Client: A histidine in a loop of the target, one of a close pair, lies against a phenylalanine of my 92-residue minibinder. The target is a cupin domain-containing protein from an unclassified Sporosarcina.

Target: MEKKSLLDYQEFDEKRFTKKNIYTKADSVAFVLNFFPGQEMPAHKHPGMNLTALAIQGNGVFTIDDQETTIMKDELIHCNGNLMIAFKNTSSEKTSIYVILNKADE

Starting binder: GLSKEEFDKLVKEAEKNPDNIPNLIRSLDELYDEVDAKVKELRKKGKKKEEKKYKKKKKILFDLHFGFFKADSDEEQLKVIKEHFEKYLELN

Computed backbone of the complex, before any changes:
């Protein structure tokens, strides 16, 4: 059994967003993404994986294959990792997103 | 596709400035999509031997991406990418 506090993975950097790994397993990886206001994660894919993202602090906008959706604290997105995904902290607050990537069966 | 020359250029740019790593990974995203589409095309045509070859290529690119997301630093990300792309090229 492993127990971890997400607060320990909320480290921010003024130059760019951060990614702090929580655990890595054979079929999954979990991490926290941390964004000062205005920081963004450039668009990319997670080929062959499923993505689950939970806003644990703050808010912002995901762009998934050209569709924008706002994510607020305690909201969760689950999507096919073959979609193009980007994120921007459009708020005036620090934003942290908890992410799990799992290998897809396909 | 992504040629060795194009790949090497993107790697050099990413080594000079880690802000260029997204450009490199996006090119590999596109390569994954092309290889995946090729697997599906070969399966539809019943070309089992060629399909098996491209499935191996697809698996290498998957392992590349999975290793990229598991890496803890820019340097380790680039190492994973380079090692897997070399394996990808060997399957020709």
């Amino acid at each position: 059994m492993e127990k971890k506090s997400l607060l320990d993975y909320q480290e921010f950097d003024e130059k760019r967003f951060t990614k702090k790994n929580i655990y890595t397993k054979a079929d999954s990886v979990a991490f926290v993404l941390n964004f000062f206001p205005g920081q963004e994660m450039p668009a990319h894919k997670h080929p062959g994986m499923n993505l689950t993202a939970l806003a644990i602090q703050g808010n912002g906008v995901f762009t998934i294959d050209d569709q924008e959706t706002t994510i607020m604290k305690d909201e969760l997105i689950h999507c096919n990792g073959n979609l193009m995904i980007a994120f921007k902290n459009t708020s005036s607050e620090k934003t942290s997103i908890y992410v799990i990537l799992n290998k897809a069966d396909e | 596709g992504l040629s060795k020359e194009e790949f090497d250029k993107l790697v050099k740019e990413a080594e000079k400035n880690p802000d260029n790593i997204p450009n490199l990974i996006r090119s590999l995203d596109e390569l994954y999509d092309e290889v995946d589409a090729k697997v599906k095309e070969l399966r539809k045509k019943g070309k089992k031997k060629e399909e098996k070859k491209y499935k191996k290529k697809k698996k290498i690119l998957f392992d590349l991406h999975f290793g990229f997301f598991k890496a803890d630093s820019d340097e380790e990300q680039l190492k994973v990418i380079k090692e897997h792309f070399e394996k990808y090229l060997e399957l020709n």

Consultant: Every structure and effect I describe comes from computational prediction, with nothing measured.

Client: Take binder mutation F69→K, in helix 3. F69 rests against target H44, H46, M49 and L101, with a backbone hydrogen bond to K19. Is predicted binding stronger or weaker?

Consultant: Weaker, so the starting design remains the incumbent, our best so far. The lysine hydrogen-bonds to both target histidines but leaves M49. Its positive charge may be unwelcome near target K19.

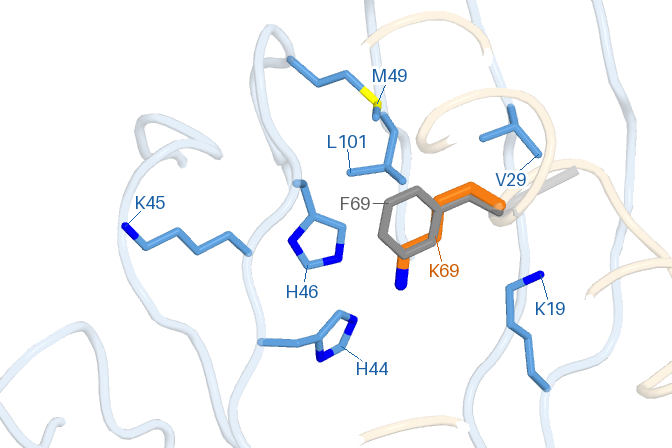
F69→K near target K19, H44 and H46, with the old side chain gray, the new one orange and target residues blue. These views use one predicted model apiece and draw its polar contacts as dashes; the description keeps to bonds found in a majority of the models.

Client: Is modelled binding worse or better with F69→E, replacing that same ring beside the histidines?

Consultant: Better, and this variant becomes the incumbent. Glutamate forms a salt bridge with target K19 and a hydrogen bond to H44, while still touching H46 and L101. Binder I25 also meets target H44. Since lysine makes hydrogen bonds here too, the negative charge probably explains the difference.

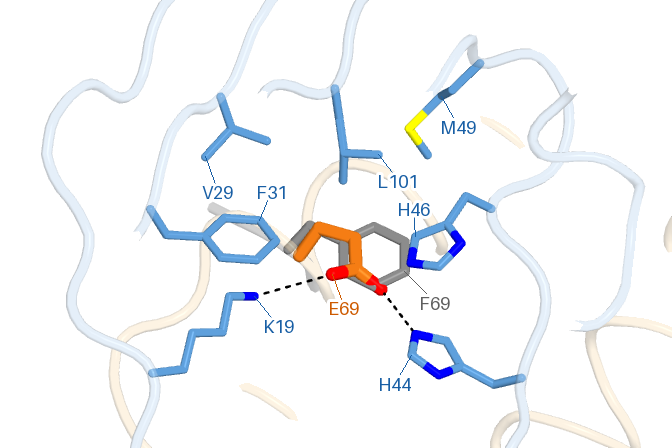
F69→E with target K19, H44, H46 and L101.

Client: Binder H65, in helix 3, leans on target P47. Tell me whether H65→I leaves predicted binding better or worse than the incumbent's.

Consultant: Worse. Isoleucine still reaches that proline, though binder K70 loses touch with target V29. The contacts offer no clear explanation.

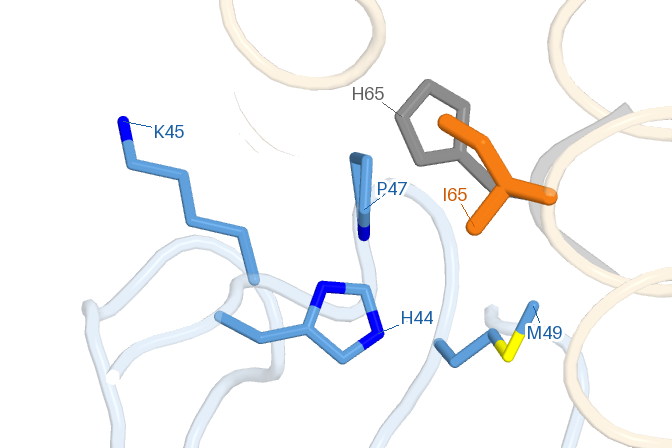
H65→I with target H44, K45, P47 and M49.

Client: Binder K55, also in helix 3, has no lasting contact with the target. How does computed binding shift, if at all, with K55→R?

Consultant: It hardly shifts, so lysine stays. Arginine finds no partner either, and the same charge away from the interface presumably changes little.

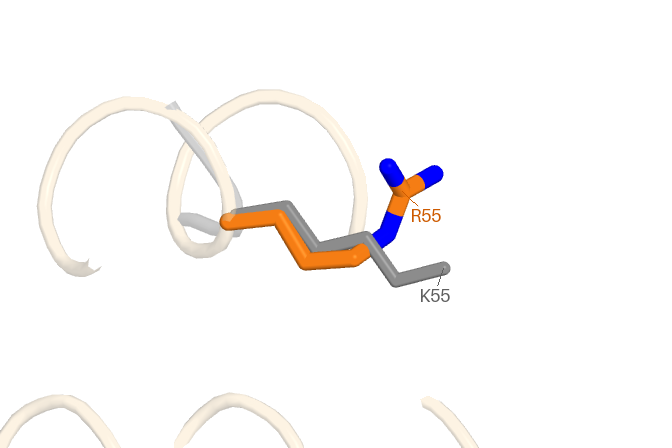
K55→R, with no target residue near enough to draw.

Client: Binder Y32, in helix 2, sits against target P47. True or false: Y32→L would impair predicted recognition?

Consultant: True. Leucine keeps that contact, but binder F62 gains target P47 while losing M49 and K103. Aromatic rings stack well on proline, and this one may also help keep the neighboring packing in place.

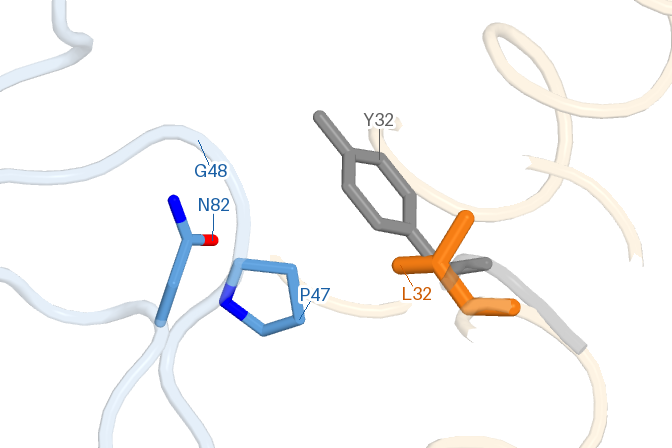
Y32→L with target P47, G48 and N82.

Client: E69→L replaces the binder glutamate that pairs with target K19 and hydrogen-bonds to H44. Which word fits its expected binding, stronger or weaker?

Consultant: Weaker, by a large margin. Leucine nestles against target V29, M49 and L101 and makes backbone hydrogen bonds to K19 and N21, but the salt bridge and the H44 bond vanish. Binder H65 gains a bond to target H46, while helix 2 loses contacts with target P42 and H44. Hydrophobic packing apparently cannot replace the carboxylate.

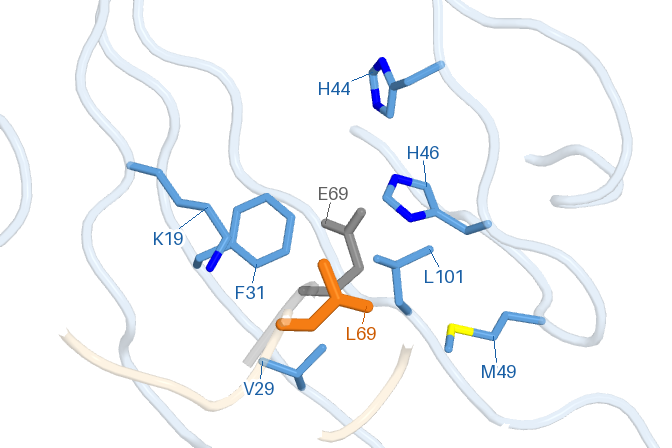
E69→L with target K19, V29, H44, M49 and L101.

Client: Binder K70, ending helix 3, lies along target T24 and V29, bonds through its backbone to N21, and hydrogen-bonds to the backbone of K25. Is predicted binding worse or better with K70→Y?

Consultant: Worse. Tyrosine preserves those contacts except the bond to target K25, and binder F66 parts from target A26. A flexible lysine tipped with an amine likely reaches that backbone more easily than a rigid ring.

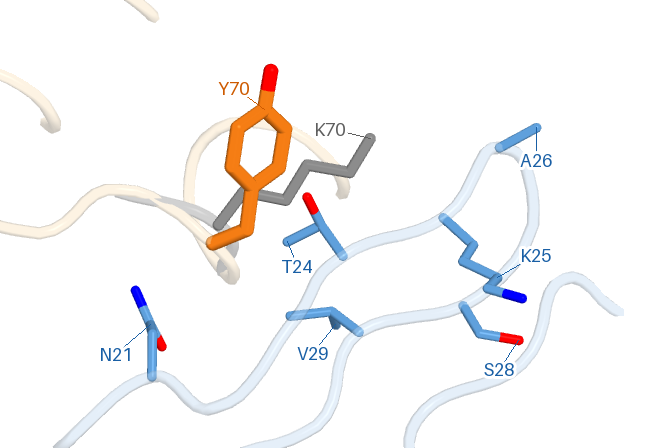
K70→Y with target N21, T24, K25 and V29.

Client: Binder F62, in helix 3, covers target G48, M49 and K103. Does F62→L leave modelled binding better or worse than the incumbent's?

Consultant: Neither; it looks about equal, and phenylalanine stays. Leucine touches target P47 instead, and binder A71 gains a backbone hydrogen bond to target N21. The gains may offset the losses.

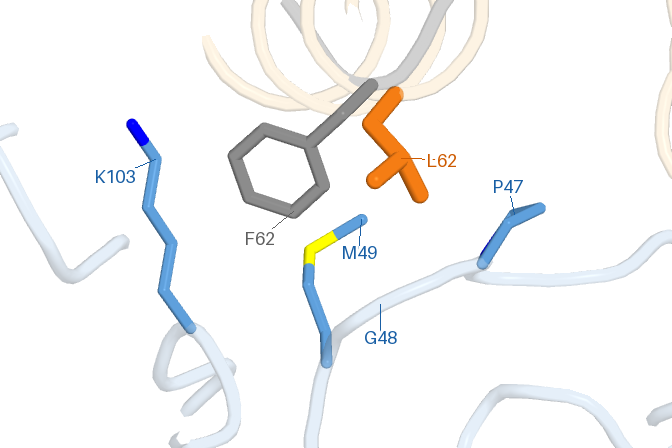
F62→L with target P47, G48, M49 and K103.

Client: A helical turn along, binder F66 touches target A26, D27, S28 and M49. Can you tell me how predicted binding shifts, if at all, with F66→M?

Consultant: It shifts upward, making F69→E + F66→M the incumbent. Methionine keeps target D27, S28 and M49 but releases A26, whose backbone now hydrogen-bonds to binder K70. The slimmer, flexible side chain may give that lysine room to settle.

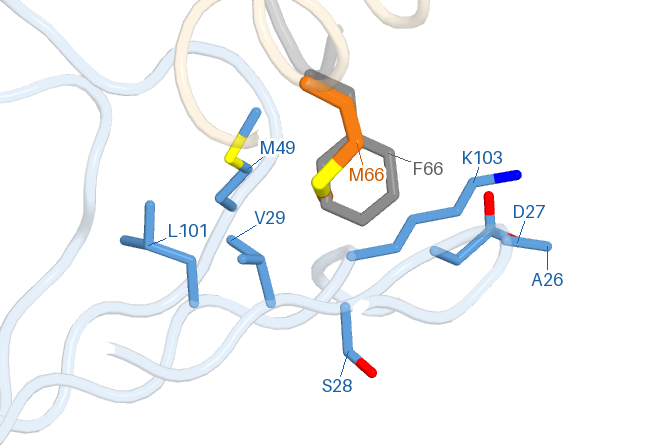
F66→M with target A26, D27, S28 and M49.

Client: Binder K52, in helix 3, has no regular partner on the target. True or false: K52→E would impair computed recognition?

Consultant: False; it stays steady, and the mutation is not kept. Glutamate makes no persistent contact either, so the reversed charge is probably too distant to matter.

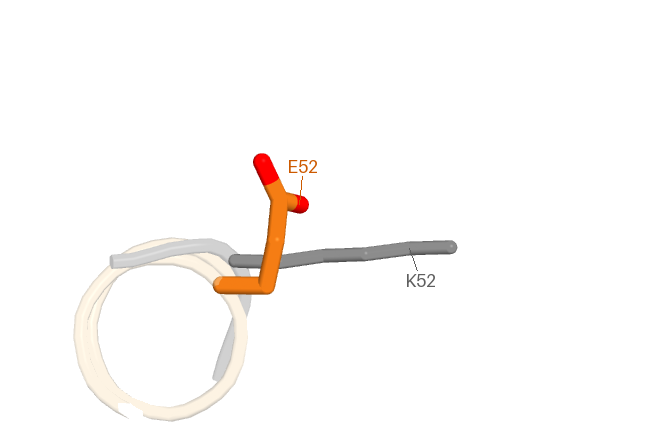
K52→E, with no target residue within drawing range.

Client: Binder D29, in helix 2, touches target K45 and hydrogen-bonds to its backbone. Pick the word for predicted binding with D29→S: stronger or weaker?

Consultant: Stronger, so D29→S joins the incumbent. Serine still touches target K45, without the hydrogen bond. Binder R26 gains target M84, while binder I25 leaves target H44. Perhaps a small neutral residue costs less to shield from water than aspartate, but the contacts alone don't settle it.

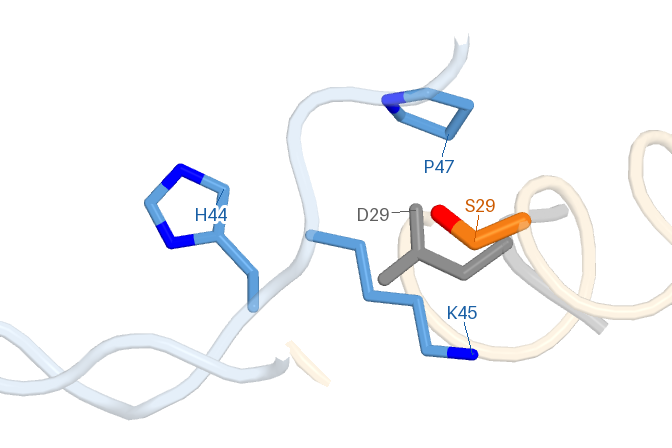
D29→S with target H44, K45 and P47.

Client: Binder E90, in helix 4, makes no sustained target contact. Is binding expected to be worse or better with E90→A?

Consultant: Neither; it is essentially unchanged, and glutamate stays. Alanine also sits clear of the target, which likely explains the indifference.

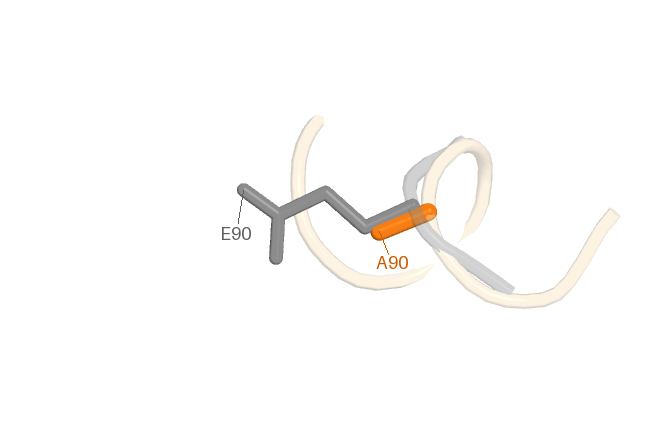
E90→A, with no target residue close enough to show.

Client: Binder R26, in helix 2, hydrogen-bonds to the backbone of target A43 and rests on M84. Tell me whether R26→W is predicted to bind better or worse than the incumbent.

Consultant: Worse. Tryptophan holds on to target M84 but loses the bond to A43. That suggests arginine's long reach and polar tip supply something that bulk alone cannot.

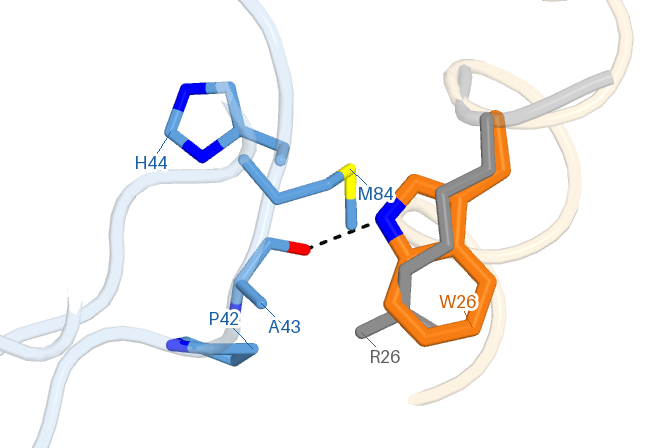
R26→W with target P42, A43, H44 and M84.

Client: Binder K70 now bonds to the backbones of target K25 and A26, alongside its contacts with N21, T24 and V29. How does modelled binding shift, if at all, with K70→E?

Consultant: It shifts downward. Glutamate retains target N21, T24 and V29 but loses the bonds to K25 and A26, and binder R26 slips off target M84. Binder D63 no longer crowds the like-charged target D27, yet that relief is insufficient. Backbone carbonyls need a hydrogen-bond donor, so, as with tyrosine, losing the amine is the likely cost.

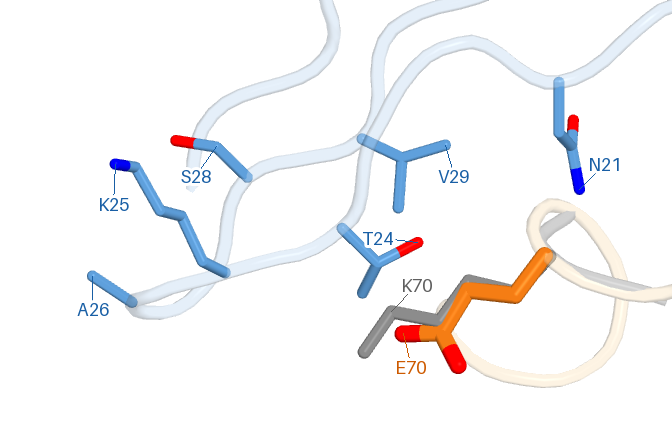
K70→E with target N21, T24, K25, A26 and V29.

Client: Binder E69 still engages target K19, H44, H46 and L101. True or false: E69→I would impair predicted recognition?

Consultant: True, and severely. Isoleucine fits against target F31, H46, M49 and L101 and keeps the backbone bond to K19, but forfeits the salt bridge and the H44 bond. This echoes leucine: despite its greasy lining, the pocket seems to want its polar groups satisfied.

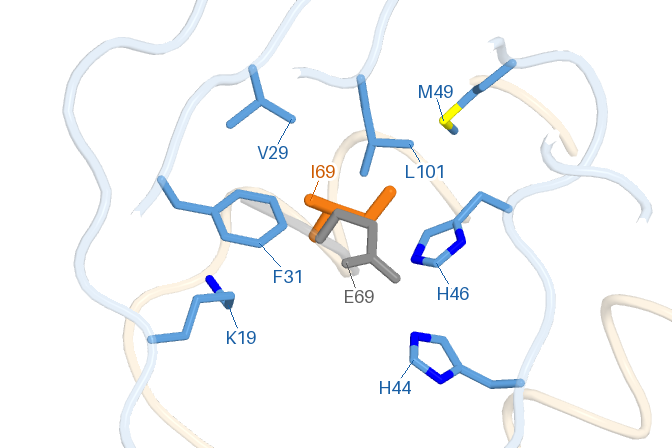
E69→I with target K19, F31, H44, H46, M49 and L101.

Client: Binder R43, in helix 2, only grazes target E106. Is computed binding stronger or weaker for the R43→Y variant?

Consultant: Neither; it is about equal, so arginine stays. Tyrosine has no stable target contact. Although the original charges are opposite, so marginal an encounter probably contributes little.

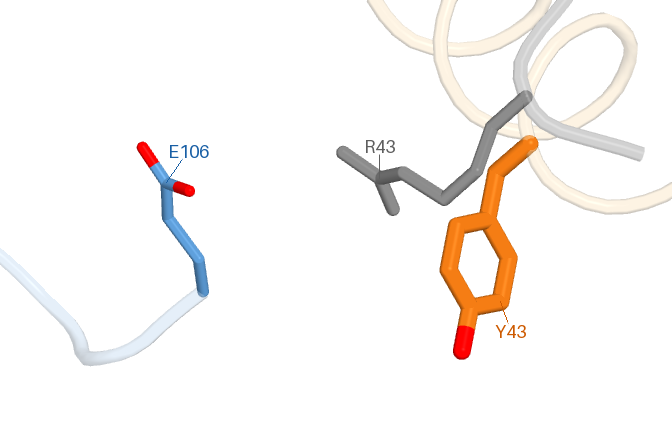
R43→Y with target E106.

Client: Binder F62 lies over target G48, M49 and K103 in the incumbent. Is predicted binding worse or better with F62→V?

Consultant: Worse. Valine reaches target G48 and K103 but not M49. Target K103 gains a salt bridge with binder D63 and contact with binder M66, but also comes near the like-charged binder K59. Binder P22 and R26 lose target P42 and M84, respectively. Since leucine is tolerated in an earlier incumbent, valine may be too short, or its branching near the backbone may suit the helix poorly.

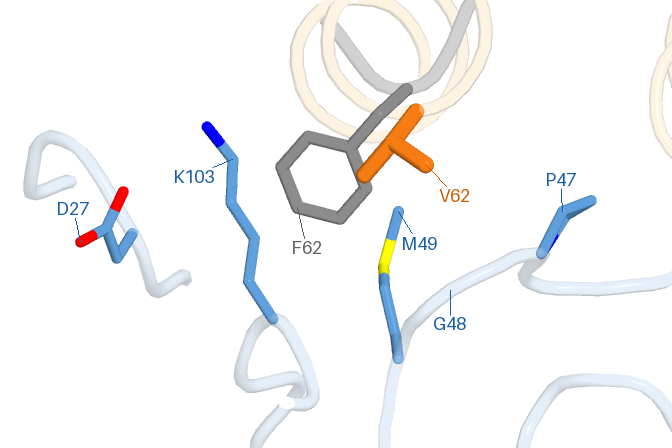
F62→V with target G48, M49 and K103.

Client: Which design comes out best overall?

Consultant: The one carrying D29→S + F66→M + F69→E. It is predicted to bind far better than the start, and its interface is modelled with confidence.

Final binder: GLSKEEFDKLVKEAEKNPDNIPNLIRSLSELYDEVDAKVKELRKKGKKKEEKKYKKKKKILFDLHMGFEKADSDEEQLKVIKEHFEKYLELN

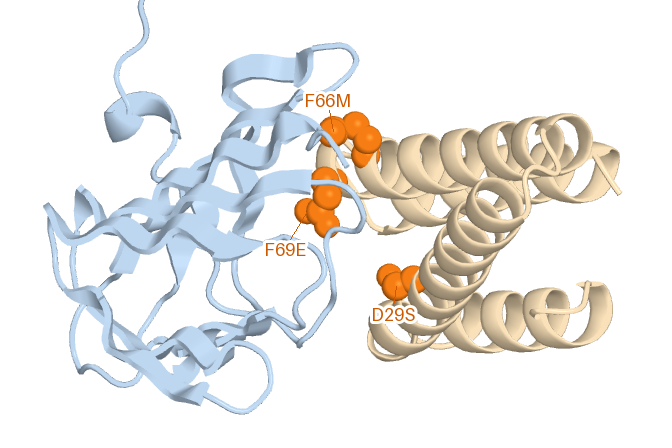
The whole final complex, with the target pale blue, the binder pale orange and the side chains from D29→S + F66→M + F69→E as orange spheres.

Client: What does this target want from a binder?

Consultant: Above all, the predictions favor glutamate at binder position 69, pairing with target K19 and hydrogen-bonding to H44. Beside it they favor lysine at 70, to bond with the target backbone at K25 and A26, and flexible methionine over phenylalanine at 66. Binder position 62 appears to need a sizeable hydrophobic residue, either phenylalanine or leucine.

Along the target loop from P42 to P47, they favor binder arginine at 26 for its hydrogen bond, small neutral serine at 29, and the rings of Y32 and H65 against target P47. Binder D33 and D74 form salt bridges with target K45 and R16, though no variant tests their worth. The mutations at binder positions 43, 52, 55 and 90 make little predicted difference.

The predictions argue against leucine, isoleucine or lysine at binder position 69, tyrosine or glutamate at 70, tryptophan at 26 and valine at 62, and against trading the rings at 32 and 65 for branched aliphatic side chains.